Client: What are we starting from?

Consultant: The target is a DUF4406 domain-containing protein from Actinomyces: MRLYIAGPITGTDDFQAAFSNAAKDLREAGYDVRNPAAISPDAAMEKRRPRDTSWQMWMRVTTAMLATCDGVALLPGWRASRGAMVEADWAEAIGLPVMEIDDWLEERRYA

The starting design is an 81-residue minibinder: SRDATAGMSPEEQRAVRREMRERIARRAQEHIERRRRLGQDKPRIMTILRNYISVAELAAAGKVELSYDQLQRMYAYLDRV

Structure prediction before any mutation:
Amino acid sequence: MRLYIAGPITGTDDFQAAFSNAAKDLREAGYDVRNPAAISPDAAMEKRRPRDTSWQMWMRVTTAMLATCDGVALLPGWRASRGAMVEADWAEAIGLPVMEIDDWLEERRYA
Amino acid sequence: SRDATAGMSPEEQRAVRREMRERIARRAQEHIERRRRLGQDKPRIMTILRNYISVAELAAAGKVELSYDQLQRMYAYLDRV
Repeated sequence: MRLYIAGPITGTDDFQAAFSNAAKDLREAGYDVRNPAAISPDAAMEKRRPRDTSWQMWMRVTTAMLATCDGVALLPGWRASRGAMVEADWAEAIGLPVMEIDDWLEERRYA
Repeated sequence: SRDATAGMSPEEQRAVRREMRERIARRAQEHIERRRRLGQDKPRIMTILRNYISVAELAAAGKVELSYDQLQRMYAYLDRV
């Protein structure tokens, strides 16, 4: 089961550490993980359209990653993140389970 | 699924996935135009609808790999609304 991590990036100090720690916890619990904070700017540029803003490019890239996943793990503070709110709504629209990270870890304890 | 891809050759499965990507893009665009016409085009909803088109285009360009089931769940939402 592959999980996409959604959470605040813009304006969040040490967001890469928060995403990396979440990815580690989920992987240790036995999930496959896709971490959008680990996408390099160079890899993102391969999906950029000529008229994309930075936000539009990253939205395109991260949504493509999300589309390959089976669920979404929400980090603390996700409700304050415009990007995470869009990703959560889109995932729910395509019928994916969307839960906070602690709920995913609890699910694995009883699996 | 049992209906669309059961027993198909790899070539037939690729053709079905191509058709599904085209349906996703077409249906999402129809929703976008309808919402614009009705004044129901708030930014978050329009971003969500454009994301369907964006993913379908990246898949068609070979820049993301999507299974039939992944495409079907995208289309199923667009078809219901």

Client: Where do they meet?

Consultant: The binder's second and third helices and their connecting loop cover a mostly helical target surface. Target T63, A64, A67, W90 and I94 form a largely nonpolar patch, bordered by charged K47, R49, R60, D70 and D89. All structures and binding effects here are computed estimates, not measurements. Each variant is compared with the parent, the best design so far.

Client: Is the effect of N51S+E57K on affinity positive, negative or null?

Consultant: Strongly negative, as predicted, with no reliable binding arrangement. In helix 2, binder N51 touches target M59 and W90 and hydrogen-bonds to T63, while binder E57 pairs with target R49. Serine may fall short, and lysine reverses the charge.

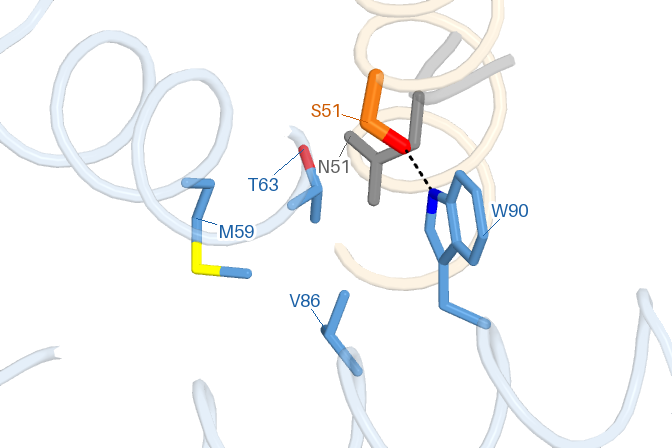
N51S near target M59, T63 and W90, with old side chains gray, new ones orange and target residues blue. Throughout, dashed lines are the polar contacts of just the one model drawn; some don't hold up in repeat predictions, and the text doesn't count them.

Client: Does E57I+R73Q cost us anything in binding?

Consultant: Yes, much predicted binding is lost, and the docking becomes uncertain. Isoleucine cannot form the salt bridge to target R49. Binder R73, in helix 3, hydrogen-bonds to the backbone of target A67 and C69, which shorter glutamine may not reach.

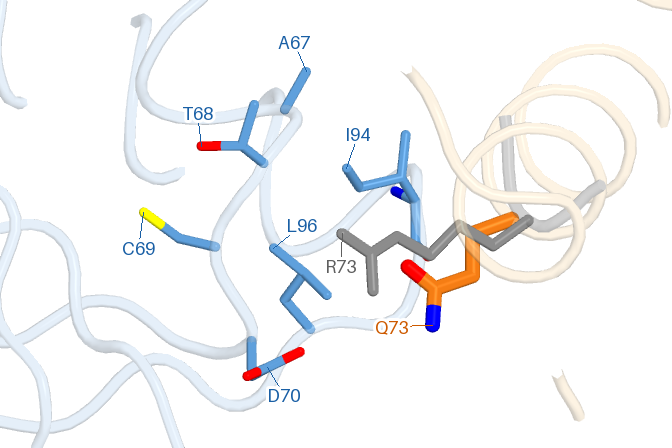
R73Q overlaid on the parent's pose, near target A67, C69 and L96.

Client: Does T47R+N51L render the binder less effective?

Consultant: No, it is predicted to bind more effectively, and becomes the parent. Binder L51 gives up asparagine's hydrogen bond and contact with target M59 but still rests against T63 and W90, plausibly suiting that greasy surface. Binder R47, also in helix 2, keeps threonine's contact with target V86, loses W55 and approaches the like-charged R82. Neither swap can be credited alone.

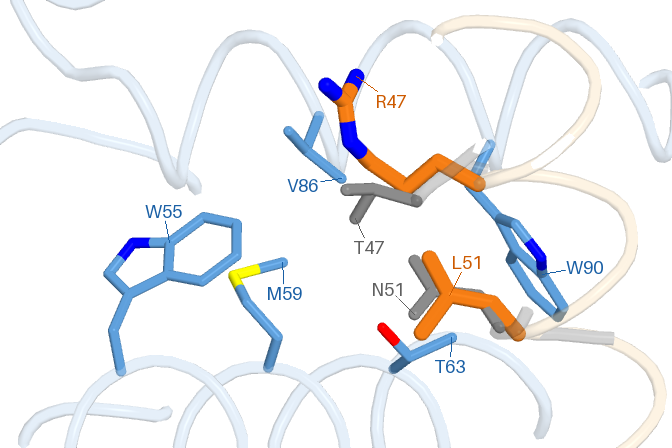
T47R+N51L with target W55, T63, V86 and W90.

Client: Would moving to L58Q+V64Q improve our hit?

Consultant: No, it is a major predicted setback, without a dependable pose. Binder L58 in helix 2 lies against target K47 and R60, and the binder's loop residue V64 meets target A64. Glutamines probably suit these nonpolar contacts poorly.

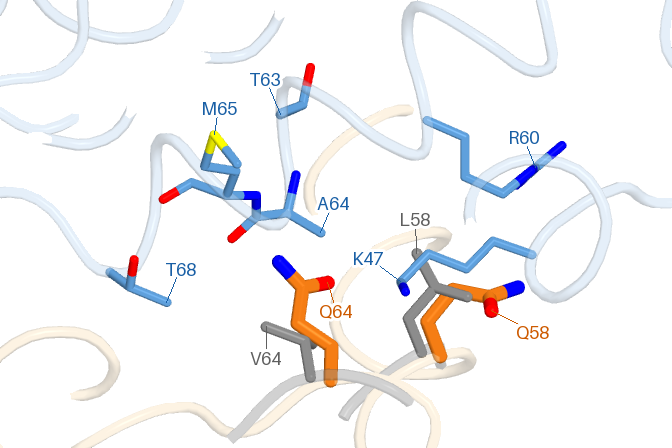
L58Q+V64Q overlaid on the parent's pose, near target K47, R60 and A64.

Client: Does L51F+L58I compromise binding relative to the parent?

Consultant: Yes, severely in the prediction, which cannot place the binder with confidence. Both swaps stay hydrophobic, so shape may matter: phenylalanine could crowd target T63 and W90, and isoleucine branches differently beside target K47 and R60.

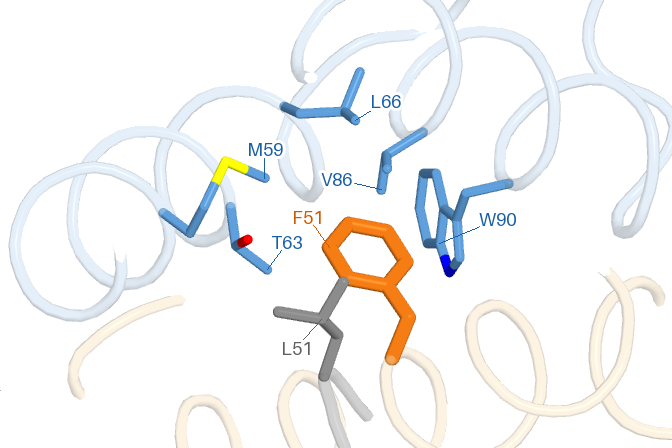
L51F with target M59, T63 and W90.

Client: Can the L66F variant out-bind the parent?

Consultant: No, it is predicted to fall far short. This binder loop position still touches target A67 and T68, but binder V55 loses target W90, and binder K63 loses its backbone hydrogen bond to target K47. The larger ring may shift the binder's seating.

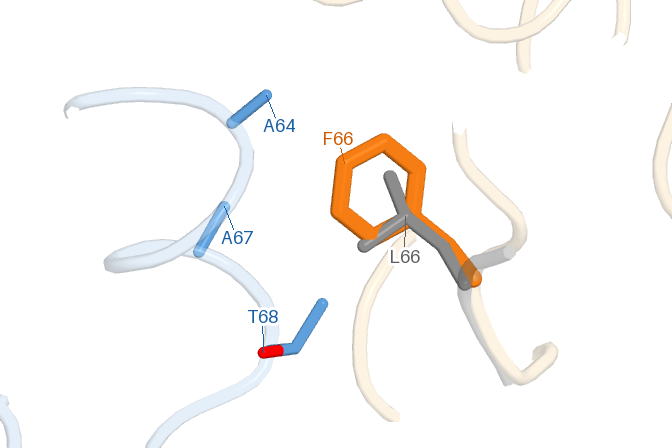
L66F with target A64, A67 and T68.

Client: Which way does E57R+K63E move affinity?

Consultant: Sharply downward, by prediction. Binder R57 faces target R49 with a like charge, replacing a salt bridge. In the loop, binder E63 gains a salt bridge to target K47 but loses lysine's hydrogen bonds involving target E46 and K47. The new pairing apparently cannot compensate.

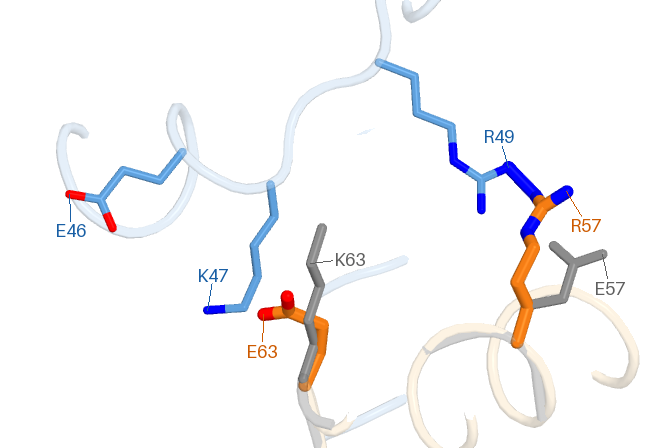
E57R+K63E with target E46, K47 and R49.

Client: Does L58D+E65R cost us binding?

Consultant: Yes, the computed loss is large, and no convincing complex emerges. Aspartate might seem to complement target K47 and R60, but it removes the leucine surface that lies against them. Binder E65 in the loop only grazes target T68, so its share is unclear.

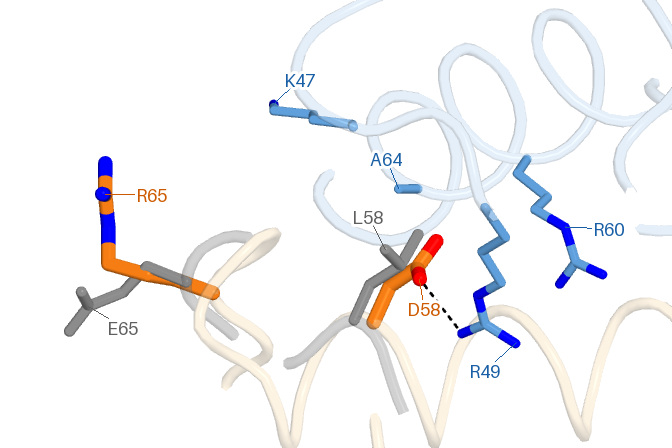
L58D+E65R with target K47, R49 and R60.

Client: Does Y52Q+L66Q make the binder less effective?

Consultant: Yes, far less effective as modelled, with its placement in doubt. Binder Y52 in helix 2 covers target W90 and I94, and binder L66 covers target A67 and T68. Polar amides are probably poor substitutes on these surfaces.

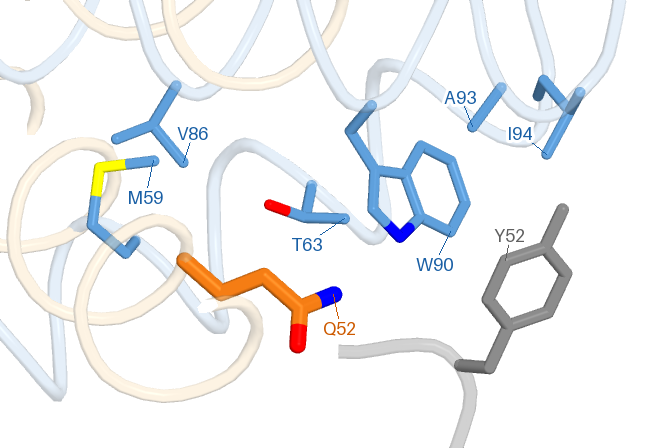
Y52Q overlaid on the parent's pose, near target W90 and I94.

Client: Would adopting Q70K improve our hit?

Consultant: No, expect a large setback. Binder Q70 in helix 3 touches target T68 and hydrogen-bonds to its backbone. Lysine instead reaches the target's C69 backbone, D70 and L96, and binder R73 and R80 gain hydrogen bonds. However, binder V55, K63 and L66 all lose contacts, suggesting that the new salt bridge to target D70 comes with a poorer overall fit.

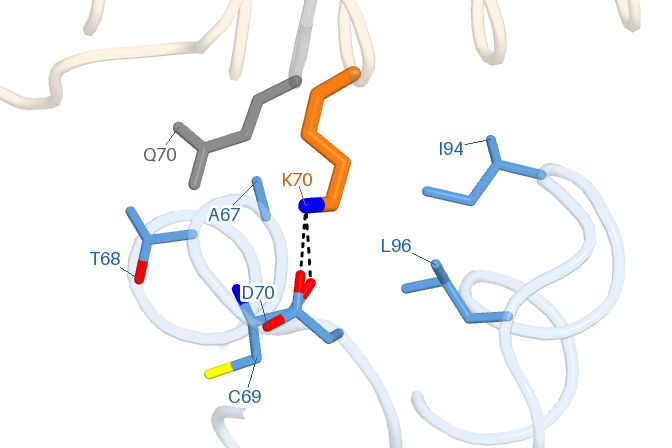
Q70K with target T68, C69, D70 and L96.

Client: Does L58M+R73Y compromise binding?

Consultant: Yes, the model suggests heavy damage and finds no trustworthy pose. In this parent, binder R73 hydrogen-bonds to the target's C69 backbone and forms a salt bridge with D70, which tyrosine cannot do. Methionine may also fit target K47 and R60 less snugly than leucine.

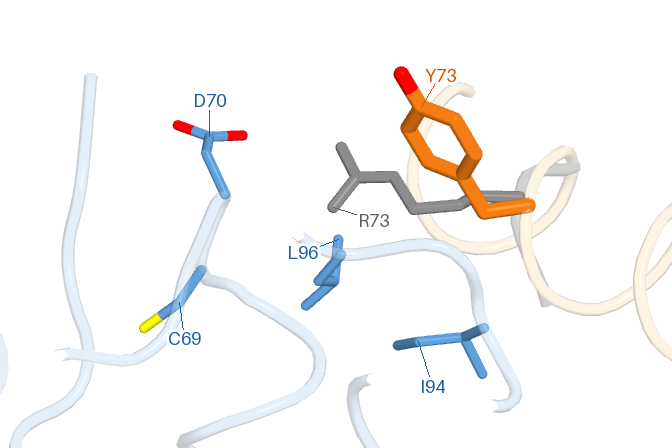
R73Y overlaid on the parent's pose, near target C69, D70 and L96.

Client: Can L58R out-bind the parent?

Consultant: No, it falls far short in prediction, with no settled docking. This swap isolates binder position 58, putting a positive charge beside target K47 and R60. Repulsion is plausible, but with neutral and acidic replacements also faring badly in pairs, losing leucine's fit may be the common cause.

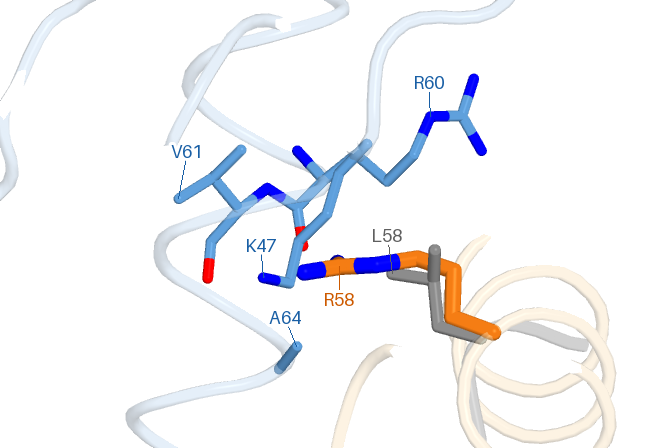
L58R overlaid on the parent's pose, near target K47 and R60.

Client: Is the effect of M74F positive, negative or null?

Consultant: Positive for predicted affinity, so it joins T47R+N51L in the parent. Binder M74 in helix 3 touches target W90 and I94. Phenylalanine keeps only W90 here, and binder L66 loses target T68. A rigid, nonpolar ring may suit the tryptophan, though the contacts alone do not explain the gain.

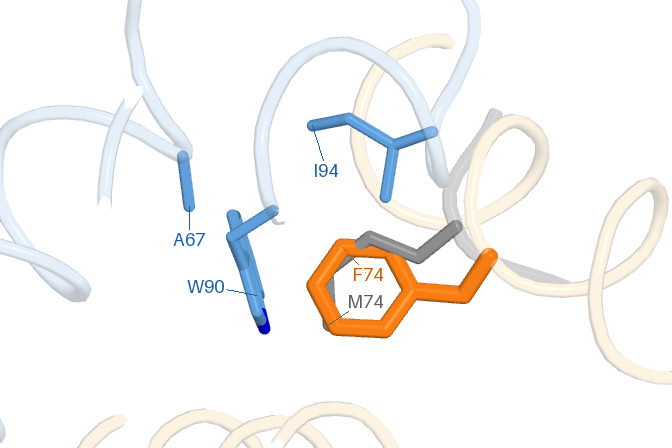
M74F with target A67, W90 and I94.

Client: Do we lose any binding with S54N+F74Y?

Consultant: Yes, a great deal, computationally. Binder N54 in helix 2 keeps serine's hydrogen bond to target R60 but not its packing. Binder Y74 keeps target W90, adds I94 and A67, and hydrogen-bonds to the A67 backbone, while binder Q70 loses its snug contact with target T68. Burying a hydroxyl may be costly, but either swap could be responsible.

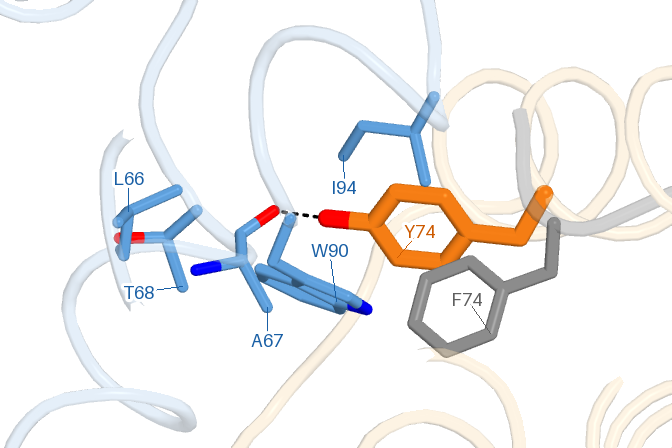
F74Y with target A67, T68, W90 and I94.

Client: Does K63V+Q72M leave the binder less effective?

Consultant: Yes, its expected binding is much weaker. Binder V63 still touches target K47 but cannot make lysine's hydrogen bond to the target's E46 backbone. That is the likelier cause, since binder position 72 in helix 3 has no lasting target contact either way.

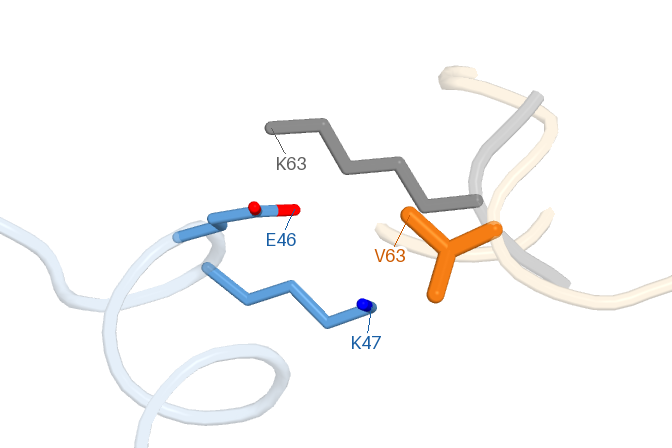
K63V with target E46 and K47.

Client: Would switching to I48W+L51V be an improvement?

Consultant: No, it is a steep predicted setback, leaving the pose unresolved. Binder I48 in helix 2 nestles against target W90 and A93, where tryptophan may be too bulky. Valine may underfill the space that binder L51 occupies beside target T63 and W90.

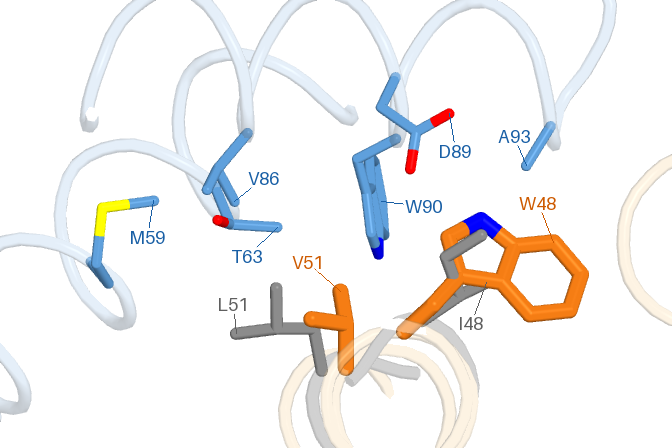
I48W+L51V overlaid on the parent's pose, near target T63, W90 and A93.

Client: With F74 now in the binder, does L66F compromise binding?

Consultant: Yes, badly in the model, this time without a credible pose. Binder L66 rests against target A67, and that spot again seems ill suited to a ring.

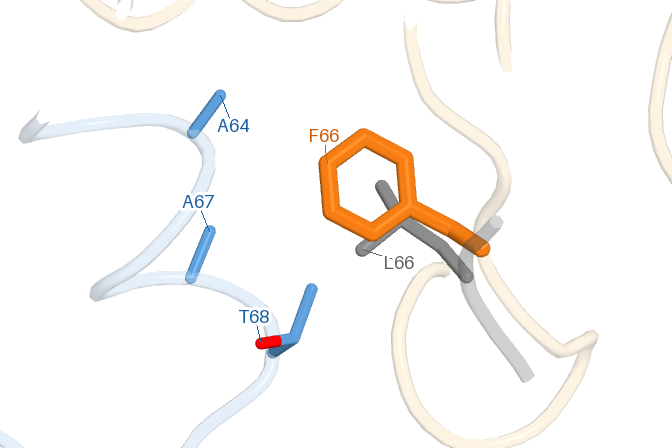
L66F beside target A64, A67 and T68.

Client: Can the Y52I+I53L variant out-bind the parent?

Consultant: Yes, it is predicted to, and both swaps are kept. Binder I52 retains target W90 but drops tyrosine's contact with I94, while neighbouring position 53 stays clear of the target. Binder I48 gains a backbone hydrogen bond to target W90, and binder R80 bonds to the target's A93 backbone, though binder S54 loses packing against target R60. The smaller side chain may let the helices settle closer, but neither swap is isolated.

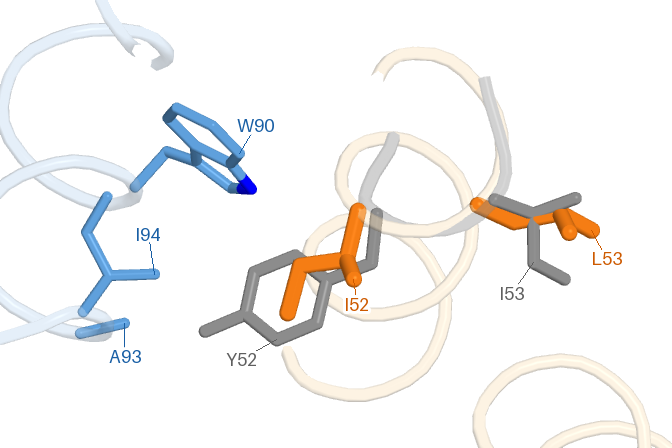
Y52I+I53L with target W90, A93 and I94.

Client: Which design comes out best?

Consultant: The one carrying T47R+N51L+Y52I+I53L+M74F, with a confident modelled interface and far better predicted binding than the start: SRDATAGMSPEEQRAVRREMRERIARRAQEHIERRRRLGQDKPRIMRILRLILSVAELAAAGKVELSYDQLQRFYAYLDRV

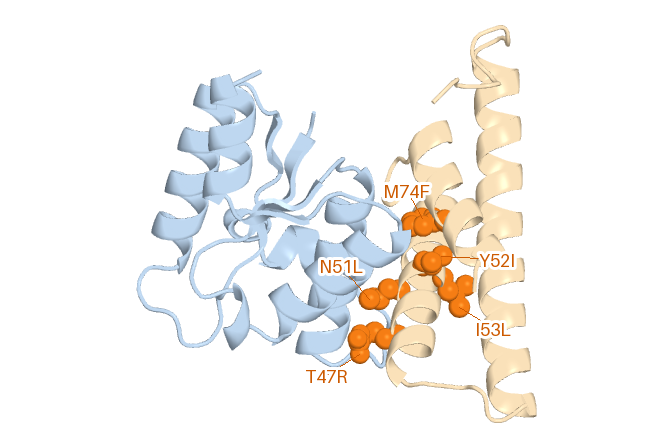
The final complex, with the target pale blue, the binder pale orange and changed side chains as orange spheres.

Client: So what does this target want?

Consultant: The predictions favor nonpolar cover around target W90, supplied by binder I48, L51, I52, V55 and F74. They also favor leucine at binder 58 against target K47 and R60, and aliphatic V64 and L66 against target A64 and A67.

Around that core, the favored design pairs binder R44 and R47 with target D89, binder E57 with target R49, and binder R73 with target D70. Binder S54 hydrogen-bonds to target R60, and binder K63 and Q70 to the target's backbone.

The predictions most directly disfavor arginine at binder 58, phenylalanine at 66 and lysine at 70. Paired swaps also caution against positive charge at 57, extra bulk at 48 or 51, and polar replacements in the core. An added salt bridge or hydrogen bond does not appear worth disturbing that fit.